The target is a DsrE family protein from Candidatus Sysuiplasma superficiale.

Target sequence: MMCLADVEGKKLLIVMTTGPEDPEKTYAPFYTAALSAAMEVDTSMYFLMHAPKLLKNGSAEQVKLKKGGTLKQFINMALEGGVKFYACEESLRSLCEIDPADVIEGVKIVGSSTLADLALEADSVLSF

Starting nanobody (VHH), numbered sequentially along the chain: EVQLVESGGGLVQAGGSLRLSCVASGISYYYRAQAWYRQPPGNERDWVATILARYIAEADSVKGRFTVSRDNAKNTLYLQMNSLEPEDTATYYCWDFGNNIWGQGTLVTVSS

The two are predicted to dock like this:
Amino acid sequence: MMCLADVEGKKLLIVMTTGPEDPEKTYAPFYTAALSAAMEVDTSMYFLMHAPKLLKNGSAEQVKLKKGGTLKQFINMALEGGVKFYACEESLRSLCEIDPADVIEGVKIVGSSTLADLALEADSVLSF
Amino acid sequence: EVQLVESGGGLVQAGGSLRLSCVASGISYYYRAQAWYRQPPGNERDWVATILARYIAEADSVKGRFTVSRDNAKNTLYLQMNSLEPEDTATYYCWDFGNNIWGQGTLVTVSS
């Protein structure tokens, strides 16, 4: 049976496409990312299509969860746990219509080729 | 089945302290996120603090006064509450993110 310490140093990429329109689908990937980082897995999240809407200042606070609280606590859990956030510049500009200045701190805004680079370097890729 | 049981609530004077416990059964996992929430009388349930491994986050209203911790060997989550104020009066719940379950709650009443 693999011990949790056996995953130390591995790379995990989580690809996010879902925006705030489906709140109960959004918190699990941040929880998964935070857990992965706590196990010392090199963990990245890449946001494209509608998902960058979750990263606009103020947006996560508005995503209410059935069990109470908001998406913001999960995003904070992931960021403070050391998860690296990348937002697709094209998705931000075109689909989300969000000014990069309105994106929360701790997000690297990147070109479309970065997703492929991250995926090719990752030991595992999960998509949400 | 997974169960969470809170204890340690009670009546305390403003400025006092309490330590809440949440004992989990049916869970064999460590490296899980747990949280404390509270529901003041007549209000919605509010987030208080979260712990996942070495990550700890607290609501601004309790920073510096409340400390969350966990003893994985005992499957027990703790909330140390210091410098209690009347506005801290609420039913306190523990939450396990992995199983999406709540405990039954423990009442904390802070009198002036």
């Amino acid at each position: 049976m693999m011990c949790l310490a056996d995953v130390e140093g591995k790379k995990l990429l989580i690809v996010m496409t879902t925006g705030p329109e489906d709140p109960e689908k959004t918190y699990a990937p941040f929880y998964t990312a935070a857990l992965s980082a706590a196990m010392e897995v090199d963990t990245s999240m890449y946001f494209l299509m509608h998902a960058p809407k979750l990263l606009k200042n103020g947006s996560a606070e508005q995503v209410k969860l059935k069990k109470g609280g908001t998406l913001k606590q999960f995003i904070n859990m992931a960021l403070e746990g050391g998860v690296k956030f990348y937002a697709c510049e094209e998705s931000l500009r075109s689909l989300c219509e969000i000014d990069p200045a309105d994106v929360i701190e701790g997000v690297k805004i990147v070109g479309s080729s970065t997703l492929a680079d991250l995926a090719l370097e990752a030991d595992s890729v999960l998509s949400f | 089945e997974v169960q969470l049981v809170e204890s340690g609530g009670g009546l305390v004077q403003a400025g006092g302290s309490l330590r809440l416990s949440c004992v989990a059964s049916g869970i064999s996992y460590y490296y899980r996120a747990q949280a404390w929430y509270r529901q003041p009388p007549g209000n919605e349930r509010d987030w208080v603090a979260t712990i996942l491994a070495r990550y700890i986050a607290e609501a601004d209203s309790v920073k510096g006064r409340f400390t969350v911790s966990r003893d994985n060997a005992k499957n027990t989550l703790y909330l140390q509450m210091n410098s209690l104020e009347p506005e801290d009066t609420a039913t306190y719940y523990c939450w396990d993110f992995g199983n999406n379950i709540w405990g039954q709650g423990t009442l904390v009443t802070v009198s002036s």

All structures and binding effects described here are computed predictions, and none has been measured.

## Design 1: R32G

The swap R32G in the binder's CDR1 leaves predicted binding essentially unchanged. It removes a long, positively charged side chain and frees the backbone. Neither this design nor the starting nanobody can be placed reliably on the target, so there are no contacts to compare. The starting sequence remains the incumbent, the best design so far and the base for the next swap.

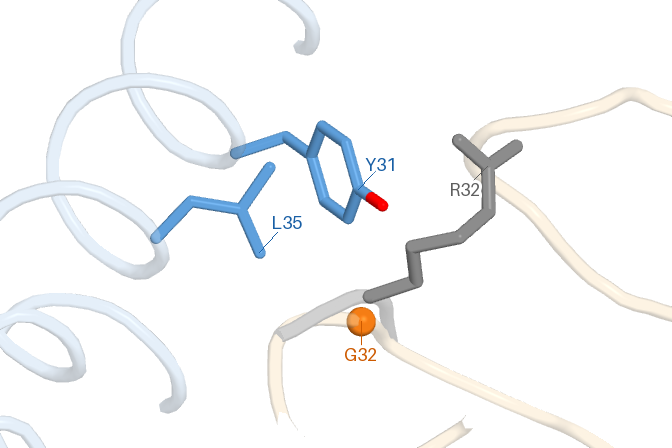
R32G with target Y31 and L35, showing the old side chain in gray, the new residue in orange and target residues in blue. These views use one predicted model apiece and draw its polar contacts as dashes; only those that persist from model to model count as bonds in the text.

## Design 2: T50G/Y55F

Together, the CDR2 swaps T50G/Y55F are predicted to diminish binding. One deletes a small branched side chain, and the other takes the hydroxyl off an aromatic ring. The binder's placement is uncertain before and after, so contacts offer no explanation and neither swap can be singled out. Both are dropped.

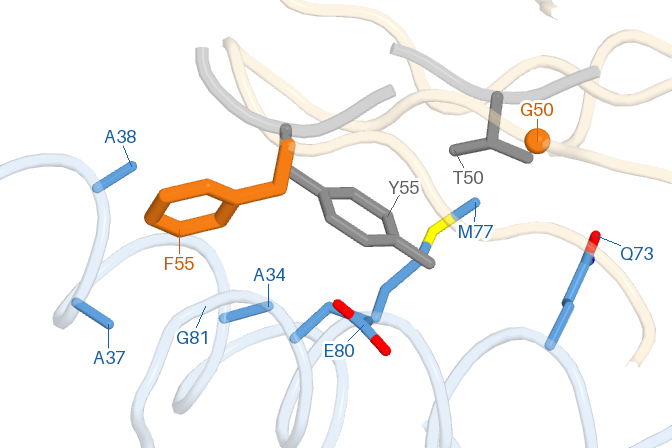
T50G/Y55F with target residues including A34, A38, Q73, M77 and E80.

## Design 3: G98L

With G98L in CDR3, the modelled interaction stays about as it was. Leucine adds a hydrophobic side chain where there was none, but the nanobody still has no well-defined position on the target. The starting sequence is kept.

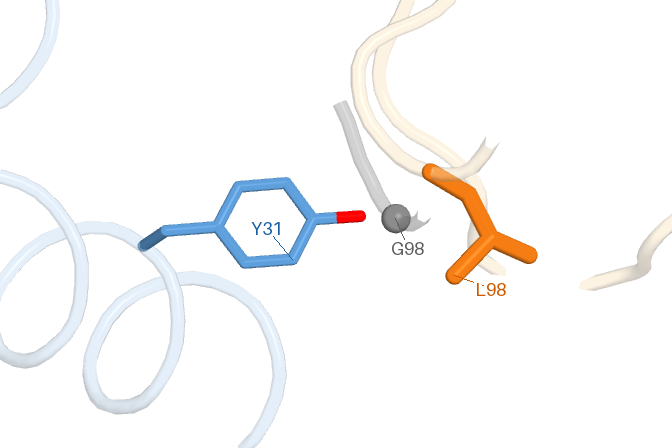
G98L shown with target Y31.

## Design 4: Y31I/F97Y

The design carrying Y31I/F97Y, in CDR1 and CDR3 respectively, is predicted to bind more tightly. A defined binding mode now emerges. Binder Y97 rests against target Y31, F74 and M77, while binder I31 grazes target L35, A38 and M39.

These target residues lie in helices and are largely hydrophobic, which plausibly suits an aromatic ring and an aliphatic side chain. The swaps arrive together, so their shares of the gain are unknown. Both are carried forward in the new incumbent.

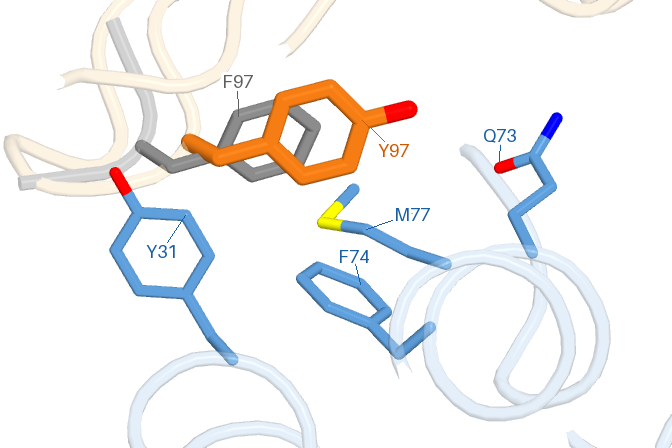
F97Y with target Y31, Q73, F74 and M77.

## Design 5: R32E

Predicted binding is reduced when R32E reverses a charge in CDR1. The incumbent's R32 makes only glancing contact with target Y31 and L35, yet with glutamate the complex is no longer well defined. Such light contacts hardly account for the result. One possibility is that a carboxylate is unwelcome beside this nonpolar surface. The binder keeps R32.

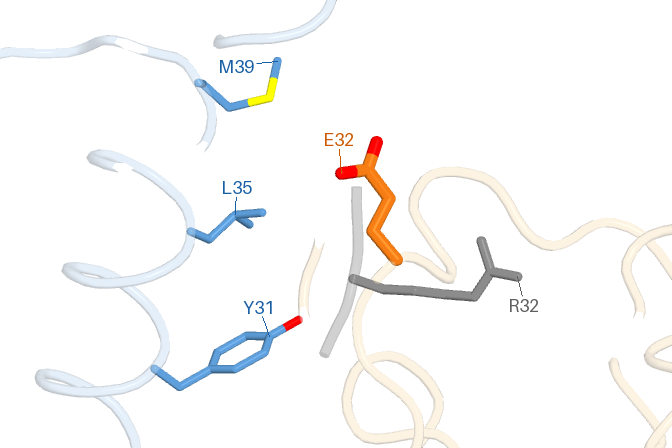
R32E with target Y31, L35 and M39.

## Design 6: I31N

The modelled interaction gets weaker with I31N in CDR1. Isoleucine lies at the edge of target L35, A38 and M39, whereas the asparagine design cannot be positioned reliably. The two side chains are similar in size, so the likely problem is polarity: an amide is costly to bury against side chains that offer it no good hydrogen bonds. The incumbent stands.

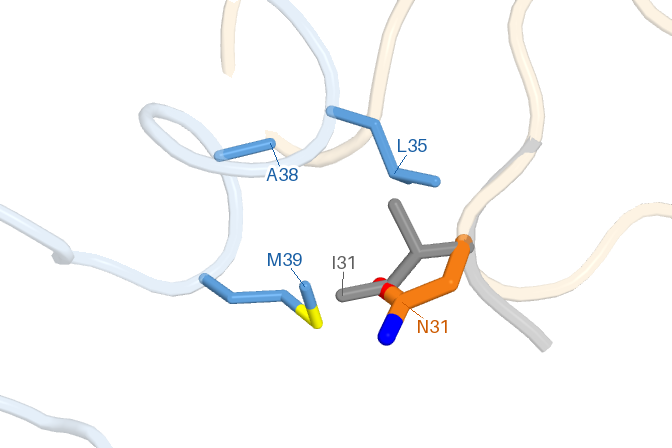
I31N with target L35, A38 and M39.

## Design 7: Y29V/N100Y

Y29V/N100Y, which removes a ring from CDR1 and adds one to CDR3, is predicted to diminish binding. In the incumbent, Y29 brushes target M1 and N100 lies against target K67. After the swaps, the binding mode becomes uncertain. A bulky tyrosine may fit poorly by the target's K67 loop, but the CDR1 change could also be responsible. Neither is retained.

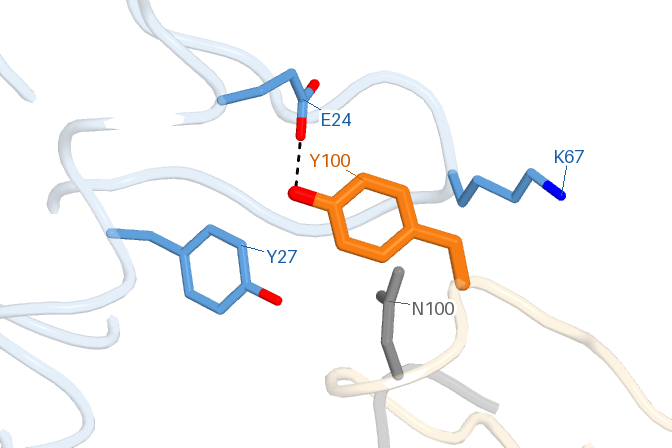
N100Y with target E24, Y27 and K67.

## Design 8: R32S

After R32S in CDR1, predicted binding is about the same. Serine replaces arginine's light contacts with a hydrogen bond to target Y31, and binder Y37 gains contact with target G68. In exchange, binder Y30 leaves target M1, binder Y97 leaves target M77, and binder W102 loses its hydrogen bond to the backbone of target K67.

The gains and losses appear to cancel, and the incumbent keeps R32. Since a neutral residue is tolerated, the R32E penalty probably reflects the added negative charge more than the missing arginine.

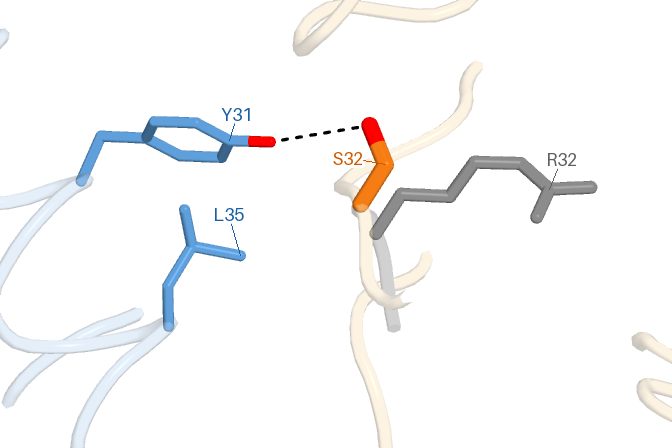
R32S with target Y31 and L35.

## Design 9: Y55I

Y55I in CDR2 is predicted to boost binding greatly. The tyrosine lies against target M77 and E80. With isoleucine, the binder shifts and the side chain nestles among target A34, A38, M77 and G81. Alanine and glycine leave room on a helical surface, and a compact hydrophobic side chain may fill that space better than a long, flat ring.

The framework also engages a target loop: binder Y37 meets target K67 and G68, and binder R45 hydrogen-bonds to the backbone of that lysine. Binder Y30 loses contact with target M1, as do binder A33 and Y97 with target M77. Y55I joins Y31I/F97Y in the incumbent.

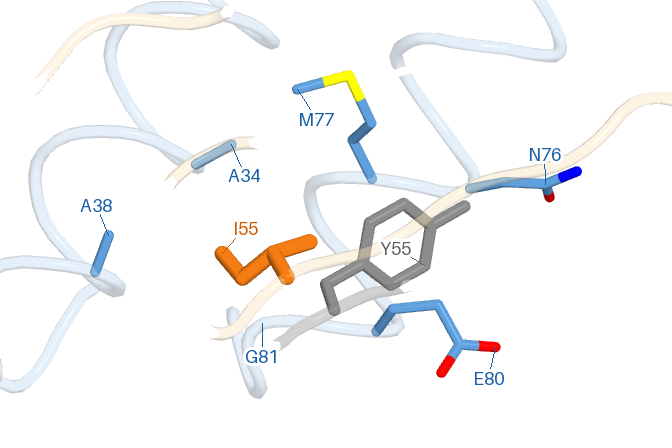
Y55I with target A34, A38, N76, M77, E80 and G81.

## Design 10: R32D/I55V

With R32D/I55V, spanning CDR1 and CDR2, the nanobody is predicted to bind far more weakly. The incumbent's R32 only skims target Y31, while its I55 sits against target A34, A38, M77 and G81. The new design has no dependable placement. Valine, one carbon smaller, may underfill that site, and aspartate brings back the negative charge seen in R32E. Their effects cannot be separated, and both swaps are discarded.

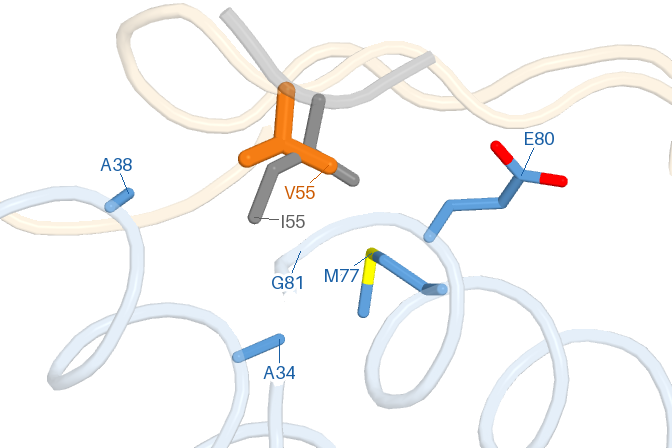
I55V with target A34, A38, M77, E80 and G81.

## Design 11: L52I

The CDR2 swap L52I reduces predicted binding. Leucine contacts target A34, L35, A38 and M77, whereas isoleucine keeps only M77 from that set and adds target Y31. The backbone hydrogen bond from binder A33 to target Y31 disappears, as does the contact between binder Y97 and target K67.

Binder Y30, I31 and A57 gain packing against target L4, M39 and M77 respectively, apparently without compensating. Branching closer to the backbone seems to suit this spot less well, even at equal size. The binder keeps L52.

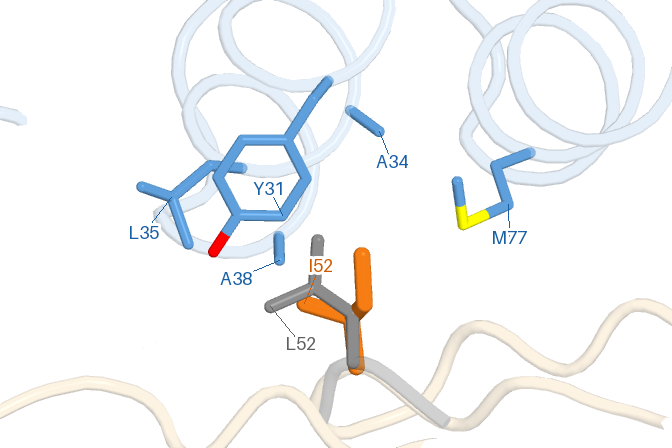
L52I with target Y31, A34, L35, A38 and M77.

## Design 12: A33L

The modelled interaction gets much weaker with A33L in CDR1. Alanine sits against target Y31 and hydrogen-bonds to it through the binder's backbone. Leucine still touches that tyrosine and reaches target M77, but the hydrogen bond is gone. Binder R45 also loses its bond to the backbone of target K67, and binder Y97 trades target K67 for Y27. The extra bulk probably prevents the close fit that those bonds need, and the swap is not kept.

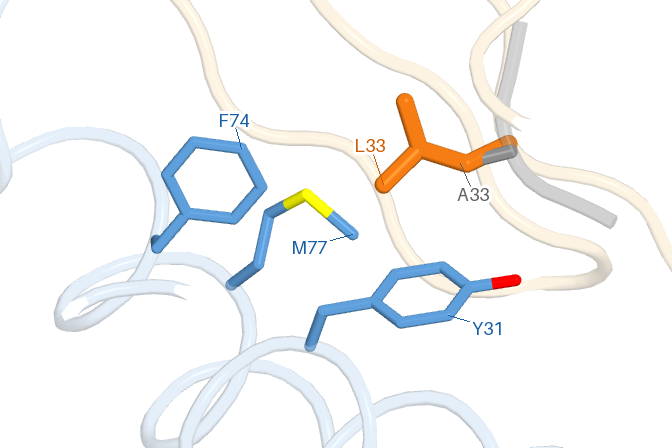
A33L with target Y31, F74 and M77.

## Design 13: L52S

L52S in CDR2 is predicted to diminish binding sharply. Leucine covers target A34, L35, A38 and M77, and with small, polar serine in its place no clear binding mode remains. Taken with L52I, this suggests that the position needs both hydrophobic bulk and leucine's shape. The incumbent is unchanged.

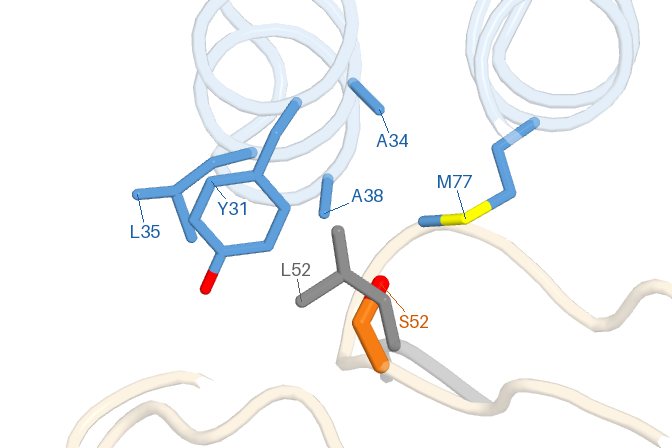
L52S laid onto the incumbent's pose, with target Y31, A34, L35, A38 and M77.

## Design 14: T50Q

Predicted binding is greatly reduced by T50Q in CDR2. Threonine rests against target M77, while the longer glutamine hydrogen-bonds to that residue's backbone and the binder shifts. Binder Y37 moves from target K67 and G68 to Q73, binder W95 meets target F74, and binder Y97 meets target M77. The backbone bond from binder A33 to target Y31 is lost.

The new hydrogen bond seems to come at the price of a poorer overall fit. The binder keeps T50.

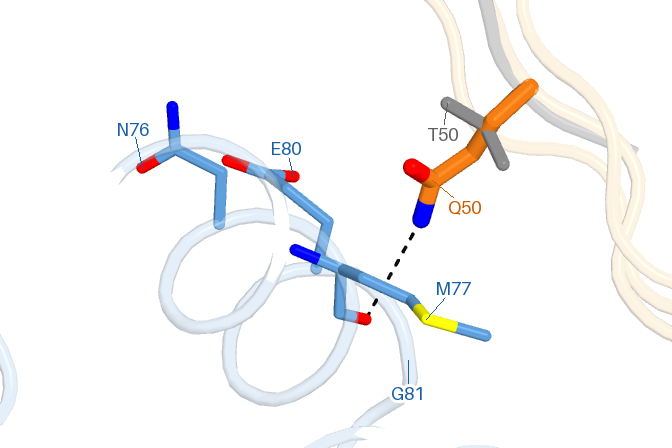
T50Q with the old binder laid onto the new pose, showing target N76, M77, E80 and G81.

## Design 15: A57V

With A57V in CDR2, the modelled interaction gets stronger. Alanine scarcely reaches target Q73 and M77, whereas valine lies firmly against target N76, M77 and E80. Binder D46, in the framework, also gains a hydrogen bond to the backbone of target G69. The added methyl groups probably fill spare room along the helix without displacing the binder. A57V is carried into the incumbent.

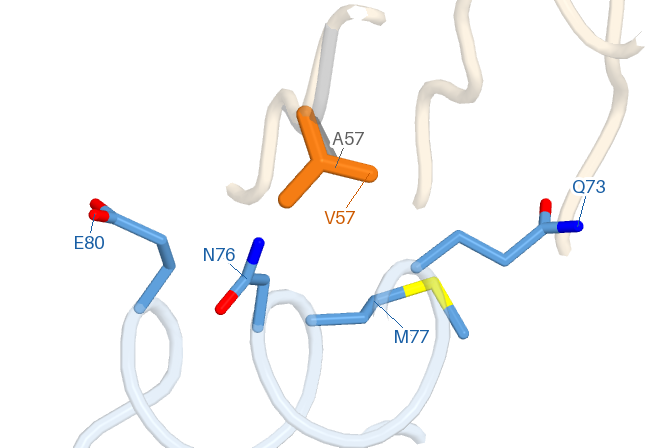
A57V with target Q73, N76, M77 and E80.

## Design 16: I31N/I56K

Combining I31N/I56K, in CDR1 and CDR2, gives a design predicted to bind much more weakly. The incumbent's I31 is by now well seated against target L35, A38 and M39, while asparagine only brushes target L4 and L35. Binder position 56 stays in marginal contact with target E80, and lysine forms no salt bridge there. Binder L52 and I55 both lose target A38, although binder Y97 gains target Y27.

I31N was unfavorable alone and likely contributes again, but the share of I56K is unknown. Both are dropped.

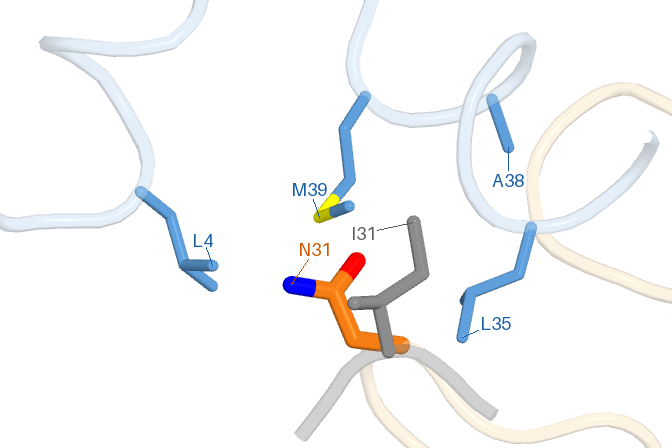
I31N with target L4, L35, A38 and M39.

## Design 17: R54I

R54I in CDR2 is predicted to diminish binding. Arginine forms a salt bridge with target E40 and hydrogen-bonds to the backbone of target A37 and G81. Isoleucine can do neither and makes no lasting contact with the target. Binder I55 also loses target A38, and binder V57 loses target E80, which suggests that the arginine helps hold its loop against the helices. The binder keeps R54.

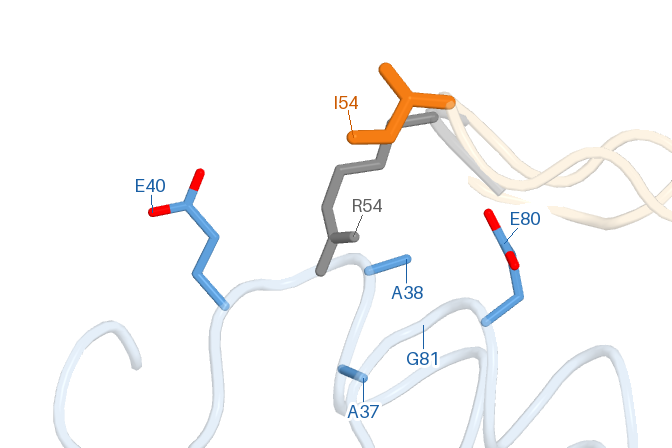
R54I with target A37, A38, E40, E80 and G81.

## The resulting nanobody

The best design overall is design 15, which carries Y31I/Y55I/A57V/F97Y. It is predicted to bind far more tightly than the starting nanobody, and its interface is modelled with confidence.

Final sequence: EVQLVESGGGLVQAGGSLRLSCVASGISYYIRAQAWYRQPPGNERDWVATILARIIVEADSVKGRFTVSRDNAKNTLYLQMNSLEPEDTATYYCWDYGNNIWGQGTLVTVSS

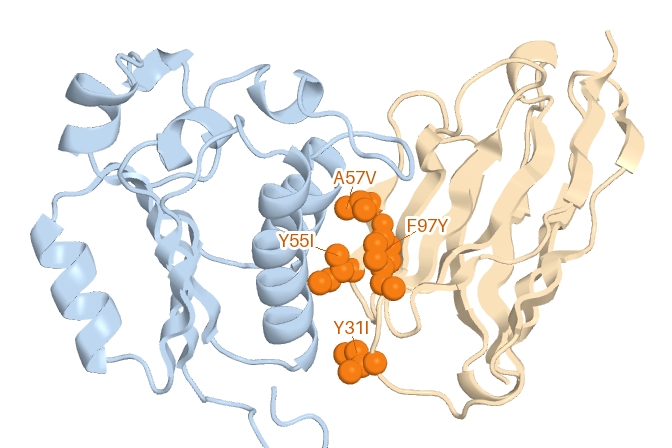
The whole final complex, with the target in pale blue, the binder in pale orange and the side chains that differ from the start as orange spheres.

## What this target wants from a binder

The predictions favor closely fitted hydrophobic side chains over the target's helical patch of A34, L35, A38, M39 and M77. On the binder, that means leucine at 52, isoleucine at 31 and 55, and valine at 57, with compact T50 beside target M77. Binder Y97 adds an aromatic ring against target Y31 and F74, though its swap is never assessed alone. A small residue is preferred at binder position 33, where the backbone hydrogen-bonds to target Y31.

Polar contacts border this patch. Arginine is favored at binder position 54, where it reaches target E40 and nearby backbone. In the modelled complex, binder Y37, W95 and W102 meet the target's K67–G69 loop, binder R45 and D46 hydrogen-bond to that loop's backbone, and binder W47 hydrogen-bonds to target Q73. No swap probes this last group directly.

The predictions disfavor small polar residues at binder positions 31 and 52, larger side chains such as leucine at 33 or glutamine at 50, and negative charge at 32, where serine is tolerated. Shape appears to matter as much as hydrophobicity: isoleucine is strongly preferred to tyrosine at binder position 55, yet reduces predicted binding when it replaces leucine at 52.